# Fitting a nanobody to a glutathione S-transferase domain protein

How can a binder cover greasy side chains while accommodating the charges around them? This site, on a glutathione S-transferase domain protein from Alphaproteobacteria, mixes aromatic and aliphatic surfaces with arginines and acidic residues across helices and loops.

The target sequence: MPMTLFYAPRSPFAAKVRVCLAEMAGAKDEVEEVPADPWTDETLRALNPLCKVPTLRLDAAAGGGNLYGSSVIVQYLDARFDGKLVPTEGPTRWDALRREALGDGLAEAVIRRFVEGLDPDNARRDKVIARQEAAITAVLDHLDAEAAWTESALDLGAVAVGTALRYLTGRSPEITWQAERPRLAGWFGRFITRPSVATLGY

The starting nanobody: QVQLQESGGGLVQAGGSLRLSCAASGSTSSFIEYGWYRQAPGKQREFVAISRGGKNFYAGSVKGRFTISRDNAKNTVYLQMNSLEPEDTAVYYCNVENLFWEYWGQGTQVTVSA

The two are predicted to dock like this:
Amino acid sequence: MPMTLFYAPRSPFAAKVRVCLAEMAGAKDEVEEVPADPWTDETLRALNPLCKVPTLRLDAAAGGGNLYGSSVIVQYLDARFDGKLVPTEGPTRWDALRREALGDGLAEAVIRRFVEGLDPDNARRDKVIARQEAAITAVLDHLDAEAAWTESALDLGAVAVGTALRYLTGRSPEITWQAERPRLAGWFGRFITRPSVATLGY
Amino acid sequence: QVQLQESGGGLVQAGGSLRLSCAASGSTSSFIEYGWYRQAPGKQREFVAISRGGKNFYAGSVKGRFTISRDNAKNTVYLQMNSLEPEDTAVYYCNVENLFWEYWGQGTQVTVSA
């Protein structure tokens, strides 16, 4: 039985895992991708007590069970398939993981801003939204200013940034960011043409 | 399970108006965001208008000219397009979202002649 990756189409964290998986030679044949809605499919809770995607159900060869958290799942898959997306030691490892944290944090800020925006206006909600907008702006400026990573081989940190930008652009099209950040925008334009990303749709 | 059907496109002279409709069918009562996007030949799909949380957002190029609205009883989303310009020529797509899923229509052509 292959491993199973449970995902939702609009989850940026599931997208991160799916892009990484598609970049790993031979891995796609070993992992079945199954859509699941974490808000309506309570059977997901039997696999992941947080009832969240992504969730990876392991095969018997791996000892069974489930993995949670997109970073944990990618690191497991990278080690399992020799994916070379997760540096194993030294400064390059921490650079990749730090950038993953910025990418994941960007996606989280976009999600929180979106969810808070569904409620009627009030001062508490507005303060939370403003905090997320400040984080979004600061992360985008930071990533554009430190552009050396855009010239390096793809790693977990870059995928996390790319899938977060994909999520920002699709979820919050009212936030324009590309004209002021040409280095980041240029890299993003190349990122979305990768087969691993293009096959996700949009 | 959600099907979207756009209508109301066509040929119009500059300065004219069109009203696009997008009828949604299927399990649609939980939609939290709906919008309109467009794609001109050789260009990327671009944001036109979205509605979420009782608020509407518009691309700068259409602000003041286009209005998004929804009729919940008919499960239909509208885009009123006034003061049309040749630069508005594109295929217009309806989009709706259920937090974790998005759905797209097949598109309706809008052509604005000088």

All structures and binding effects here come from computation, and none is measured. Residues are numbered sequentially along each chain, not by an antibody scheme. Every mutation is in the nanobody, and each mutant is compared with the working design, the best so far.

## 1. What does K55I do?

It is predicted to diminish binding. In CDR2, K55 forms a salt bridge with target D121, although it also lies near target R125. The mutant has no reliable placement, but a hydrocarbon side chain plausibly suits these charged surroundings less well.

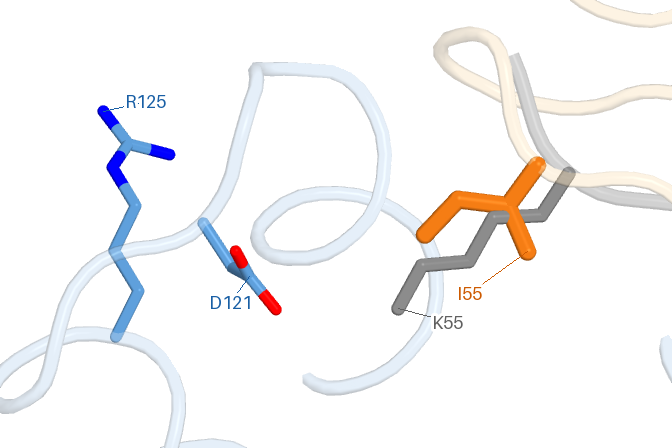
K55I beside target D121 and R125, with the old side chain gray, the new one orange and target residues blue. In every panel, a dashed line is a polar contact in that particular model; only those that persist from model to model count as bonds in the text.

## 2. How do F57L, E97H, L99V and E102D fare together?

Predicted affinity is about the same, and the working design stays. In CDR2, L57 still rests against target E174. In CDR3, H97 gives up salt bridges to target R10 and R171, but D102 pairs with both, and V99 adds contact with target I111. Binder F100 leaves target P38 and W39 for S11 and P12. Gains and losses may cancel.

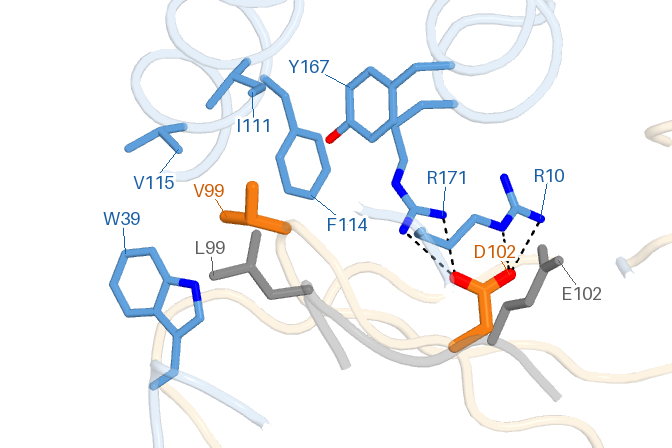
L99V and E102D with target R10, W39, I111, F114 and R171.

## 3. What follows from G53F?

This mutant is a far poorer predicted binder. G53, in CDR2, only grazes target G117 and L118, and the mutant cannot be placed with confidence. The loop may depend on glycine's small size or backbone freedom.

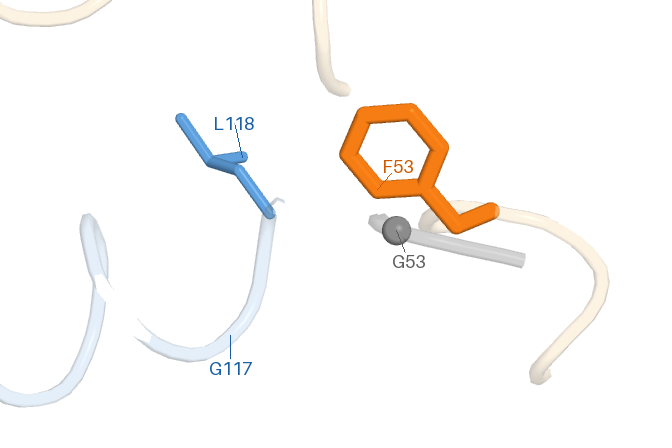
G53F next to target G117 and L118.

## 4. What is the effect of R52H?

It is predicted to destabilize the complex. Despite nearby target R113, this CDR2 arginine lies against target F114 and L118, hydrogen-bonds to the R171 backbone and pairs with E174. The mutant's position is uncertain, but a shorter, mostly neutral histidine probably cannot cover all these roles.

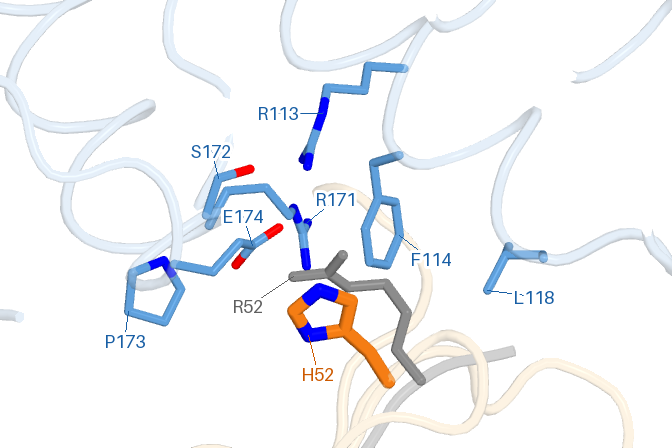
R52H among target R113, F114, L118, R171 and E174.

## 5. What about R52Q, K55L, F100E and W101F?

Predicted affinity is lower. CDR2 gives up the charges that pair with target E174 and D121. CDR3 changes the rings that cover target A8, P38 and W39 (F100) and the surface around P9 and P35 (W101). No dependable arrangement emerges, and no single mutation can be blamed.

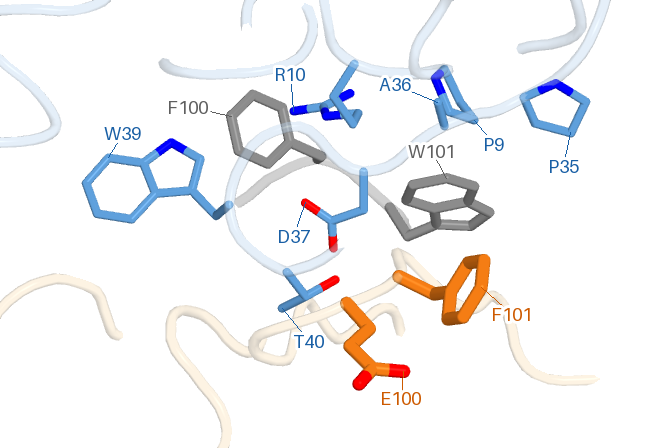
W101F and F100E, laid onto the earlier design's pose, near target P9, R10, P35 and W39.

## 6. What does G54R bring?

It is predicted to boost binding and becomes the working design. The CDR2 glycine has no consistent partner, whereas arginine lies against target P120, probably using the hydrocarbon part of its long side chain. Binder K55 also stops crowding target R125, which may ease repulsion.

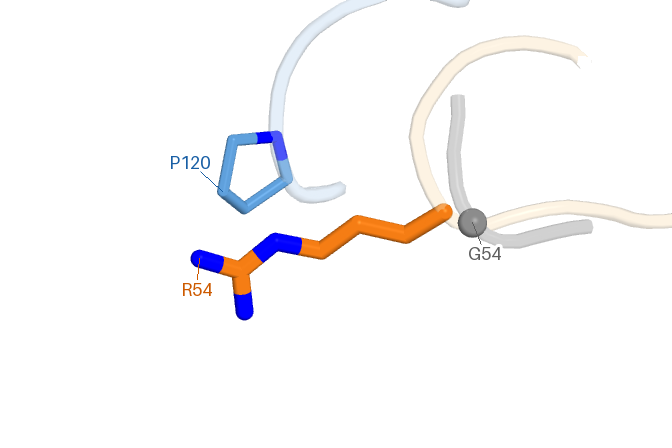
G54R with target P120.

## 7. How does the set I50Y, G53V, F57Q and F100V perform?

Predicted affinity is much lower. In CDR2, Y50 adds a hydrogen bond to target E174, but Q57 hardly reaches that residue and V53 only brushes L118. V100 loses contact with target A8 and the backbone hydrogen bond to R10. Binder R52 and K55 also lose their salt bridges, so the scattered losses appear to outweigh the new bonds.

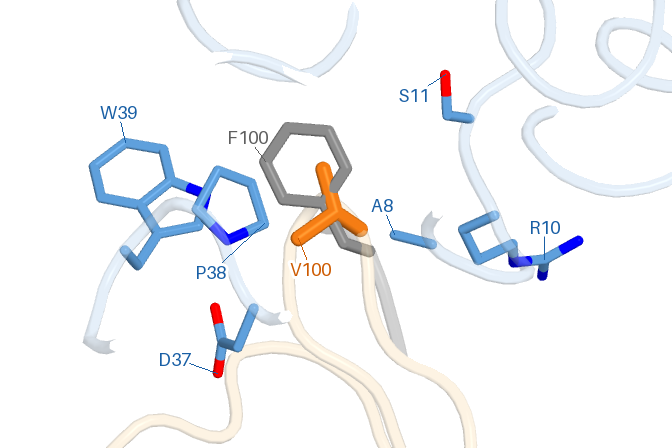
F100V near target A8, R10, P38 and W39.

## 8. What comes of E33F, R54W, E97A and W101K?

Together they are predicted to destabilize the complex greatly. F33, in CDR1, keeps contact with target F114, and W54 touches D119 as well as P120. However, A97 cannot pair with target R10 and R171, and K101 abandons the target's P9 and P35–D37 surface. These CDR3 losses are the likelier cause.

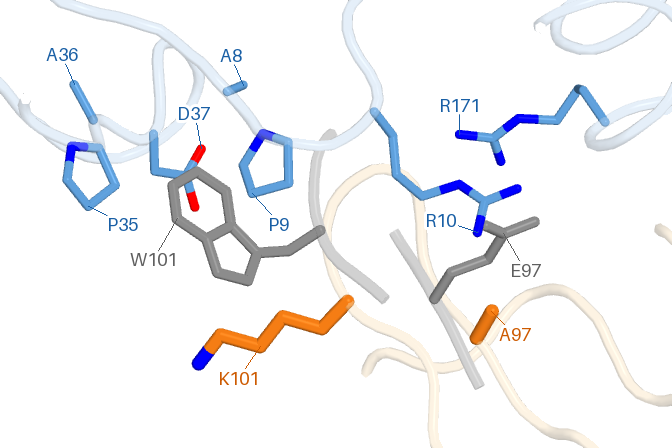
W101K and E97A with target P9, R10, P35, D37 and R171.

## 9. What does F100E do alone?

It is predicted to diminish binding sharply. Glutamate keeps the backbone hydrogen bond to target R10 and contact with A8 and P38, but loses W39. Mutant 2 tolerates losing that contact, so placing a charge in a largely nonpolar spot may be the greater cost.

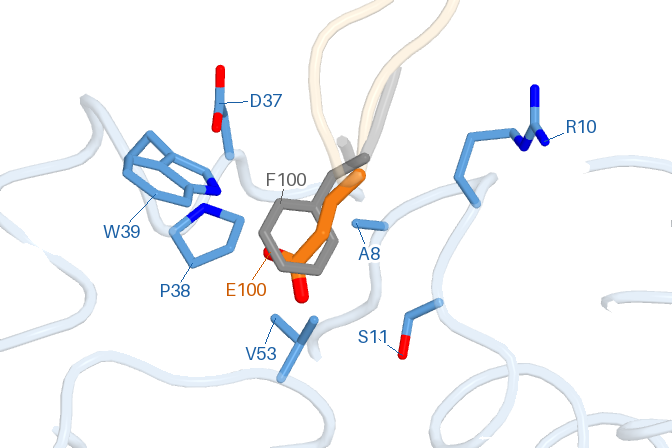
F100E beside target A8, R10, P38 and W39.

## 10. How do I50N, R52D, R54L and N98P turn out?

The result is a much poorer predicted binder, with no trustworthy placement. N50 puts a polar group where isoleucine meets target P173, D52 reverses the charge facing E174, and L54 shortens the side chain at P120. Proline may also constrain CDR3. Their shares cannot be separated.

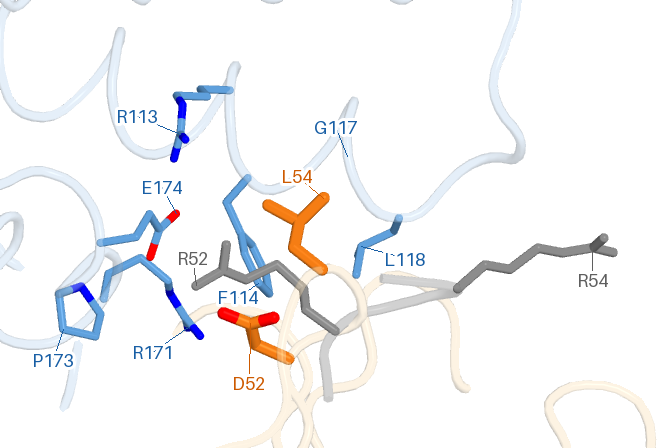
R52D and R54L with target R113, F114, L118 and E174.

## 11. What happens with N98H?

Predicted affinity is far lower. This CDR3 asparagine makes only glancing contact with target R171. Histidine instead meets target W39, while binder F100 loses A8, P38 and W39 and settles against R10. The new ring may displace its neighbor, though the contacts do not fully explain so large a drop.

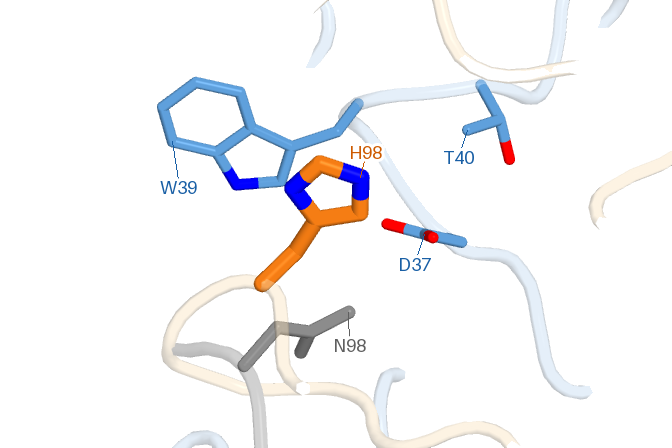
N98H near target D37, W39 and T40.

## 12. What do I32V, K55R, L99I and E102A do together?

They are predicted to stabilize the complex, and all are carried forward. V32, in CDR1, keeps target F114 and L118. I99 keeps W39 and its backbone hydrogen bond to R171, but loses F114. R55 and A102 give up salt bridges to target D121 and R10. These contacts do not explain the gain, and no mutation can be credited individually.

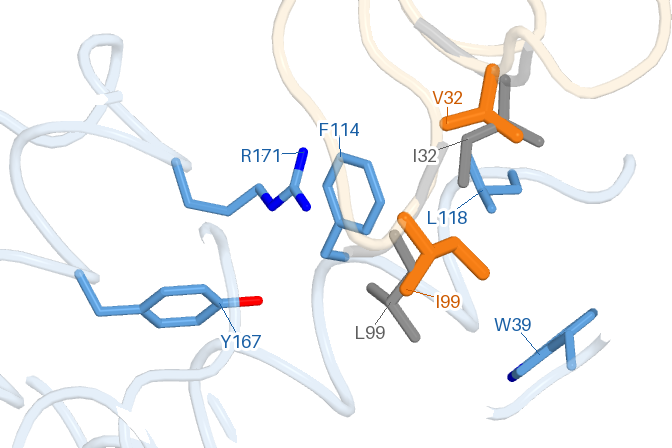
L99I and I32V with target W39, F114, L118 and R171.

## 13. Where does F57E lead?

It is predicted to weaken binding greatly. Phenylalanine rests against target E174, whereas glutamate finds no steady partner, plausibly because the two acids repel. Binder R52 also loses target L118, and a new salt bridge from binder E33 to target R171 does not appear to compensate.

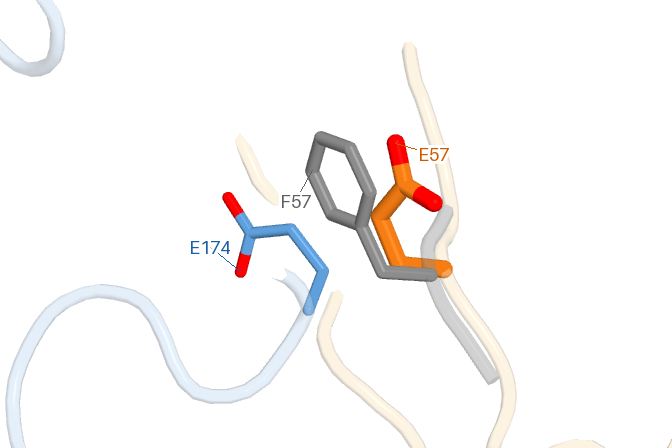
F57E with target E174.

## 14. How do E33D, G53K, E97Q and I99Y compare?

The mutant is a poorer predicted binder. D33 pairs with target R171, K53 hydrogen-bonds to the L118 backbone, and Y99 adds F114 and V115. Yet Q97 trades salt bridges with target R10 and R171 for a hydrogen bond to R10, and binder W101 loses target A8, A36 and D37. A less well seated CDR3 may outweigh the additions.

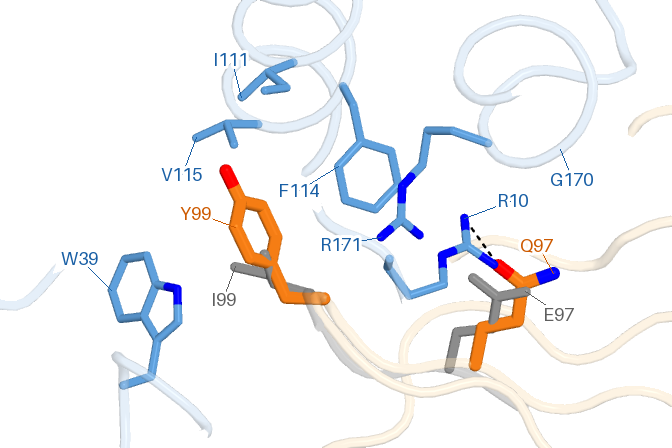
I99Y and E97Q with target R10, W39, F114, V115 and R171.

## 15. What results from I50V, G53S, R54Q and F57G?

Predicted affinity is much lower, and the binding geometry is unresolved. These CDR2 mutations shrink the side chains meeting target P173, P120 and E174, and replace the glycine beside G117. Lost surface and altered loop shape could both contribute.

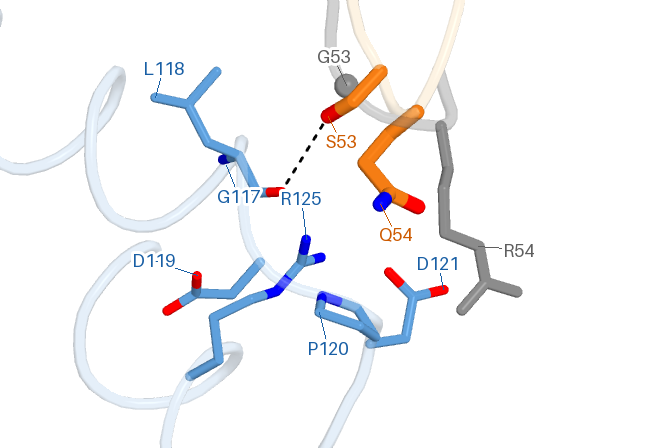
R54Q and G53S near target G117, L118, P120 and D121.

## 16. What does S29L change?

It is predicted to boost binding and is kept. Neither serine nor leucine at this CDR1 position holds a target contact, but the nanobody shifts. Binder F31 gains target L118 and D119, and E33 gains F114. Meanwhile V32 leaves target F114 and L118, and R52 loses its hydrogen bond to R171. The effect seems indirect, perhaps through the shape of CDR1.

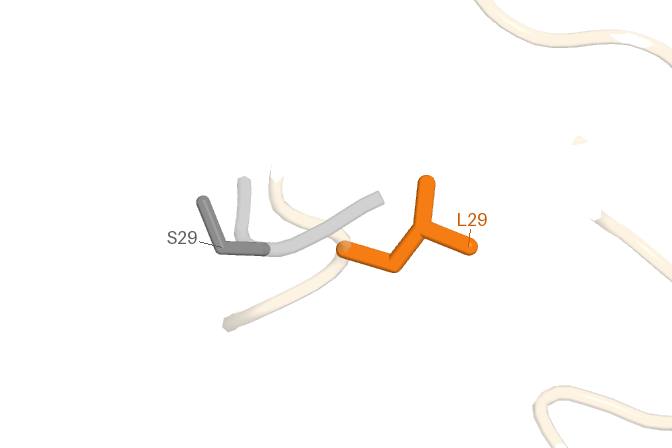
S29L, with the old binder laid onto the new pose and no target residue close enough to draw.

## What does this target want from a binder?

Mutant 16 is the best overall, carrying S29L, I32V, G54R, K55R, L99I and E102A. It is a far better predicted binder than the start, and its interface is modelled with confidence.

Its sequence: QVQLQESGGGLVQAGGSLRLSCAASGSTLSFVEYGWYRQAPGKQREFVAISRGRRNFYAGSVKGRFTISRDNAKNTVYLQMNSLEPEDTAVYYCNVENIFWAYWGQGTQVTVSA

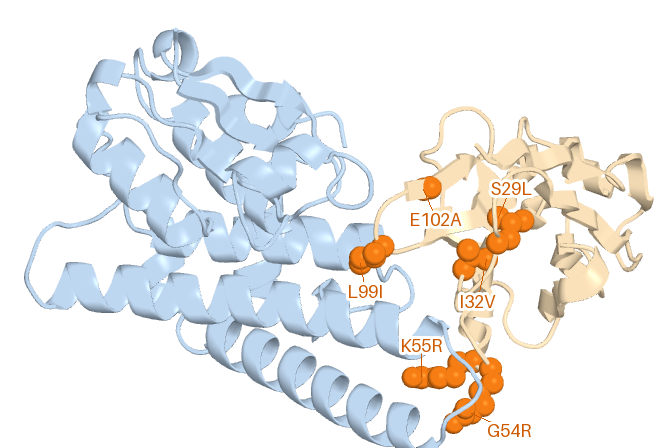
The final complex, with the target pale blue, the binder pale orange and side chains that differ from the start as orange spheres.

The predictions favor nonpolar cover for the target's exposed hydrophobic surfaces. In the final model, binder F31 meets target L118, I99 meets I111, F114 and V115, and F100 meets W39. Binder I50, F57 and framework F47 cover the target's P173–E174 loop. Leucine at binder position 29 seems to help from outside the interface.

They also favor long, positive side chains in CDR2. Binder R52 pairs with target E174 while lying against F114 and L118, R54 reaches P120 and D126, and R55 pairs with E133. In CDR3, an acid that pairs with target R10 and R171 is favored, here E97. Binder G53 and N98 are best retained, and their backbones hydrogen-bond to target G117 and R171, respectively.

The predictions argue against acids at binder positions 57 and 100, rings at 53 and 98, isoleucine at 55 and replacing R52. Extra contacts alone are a poor guide, since several mutants gain them while predicted affinity falls.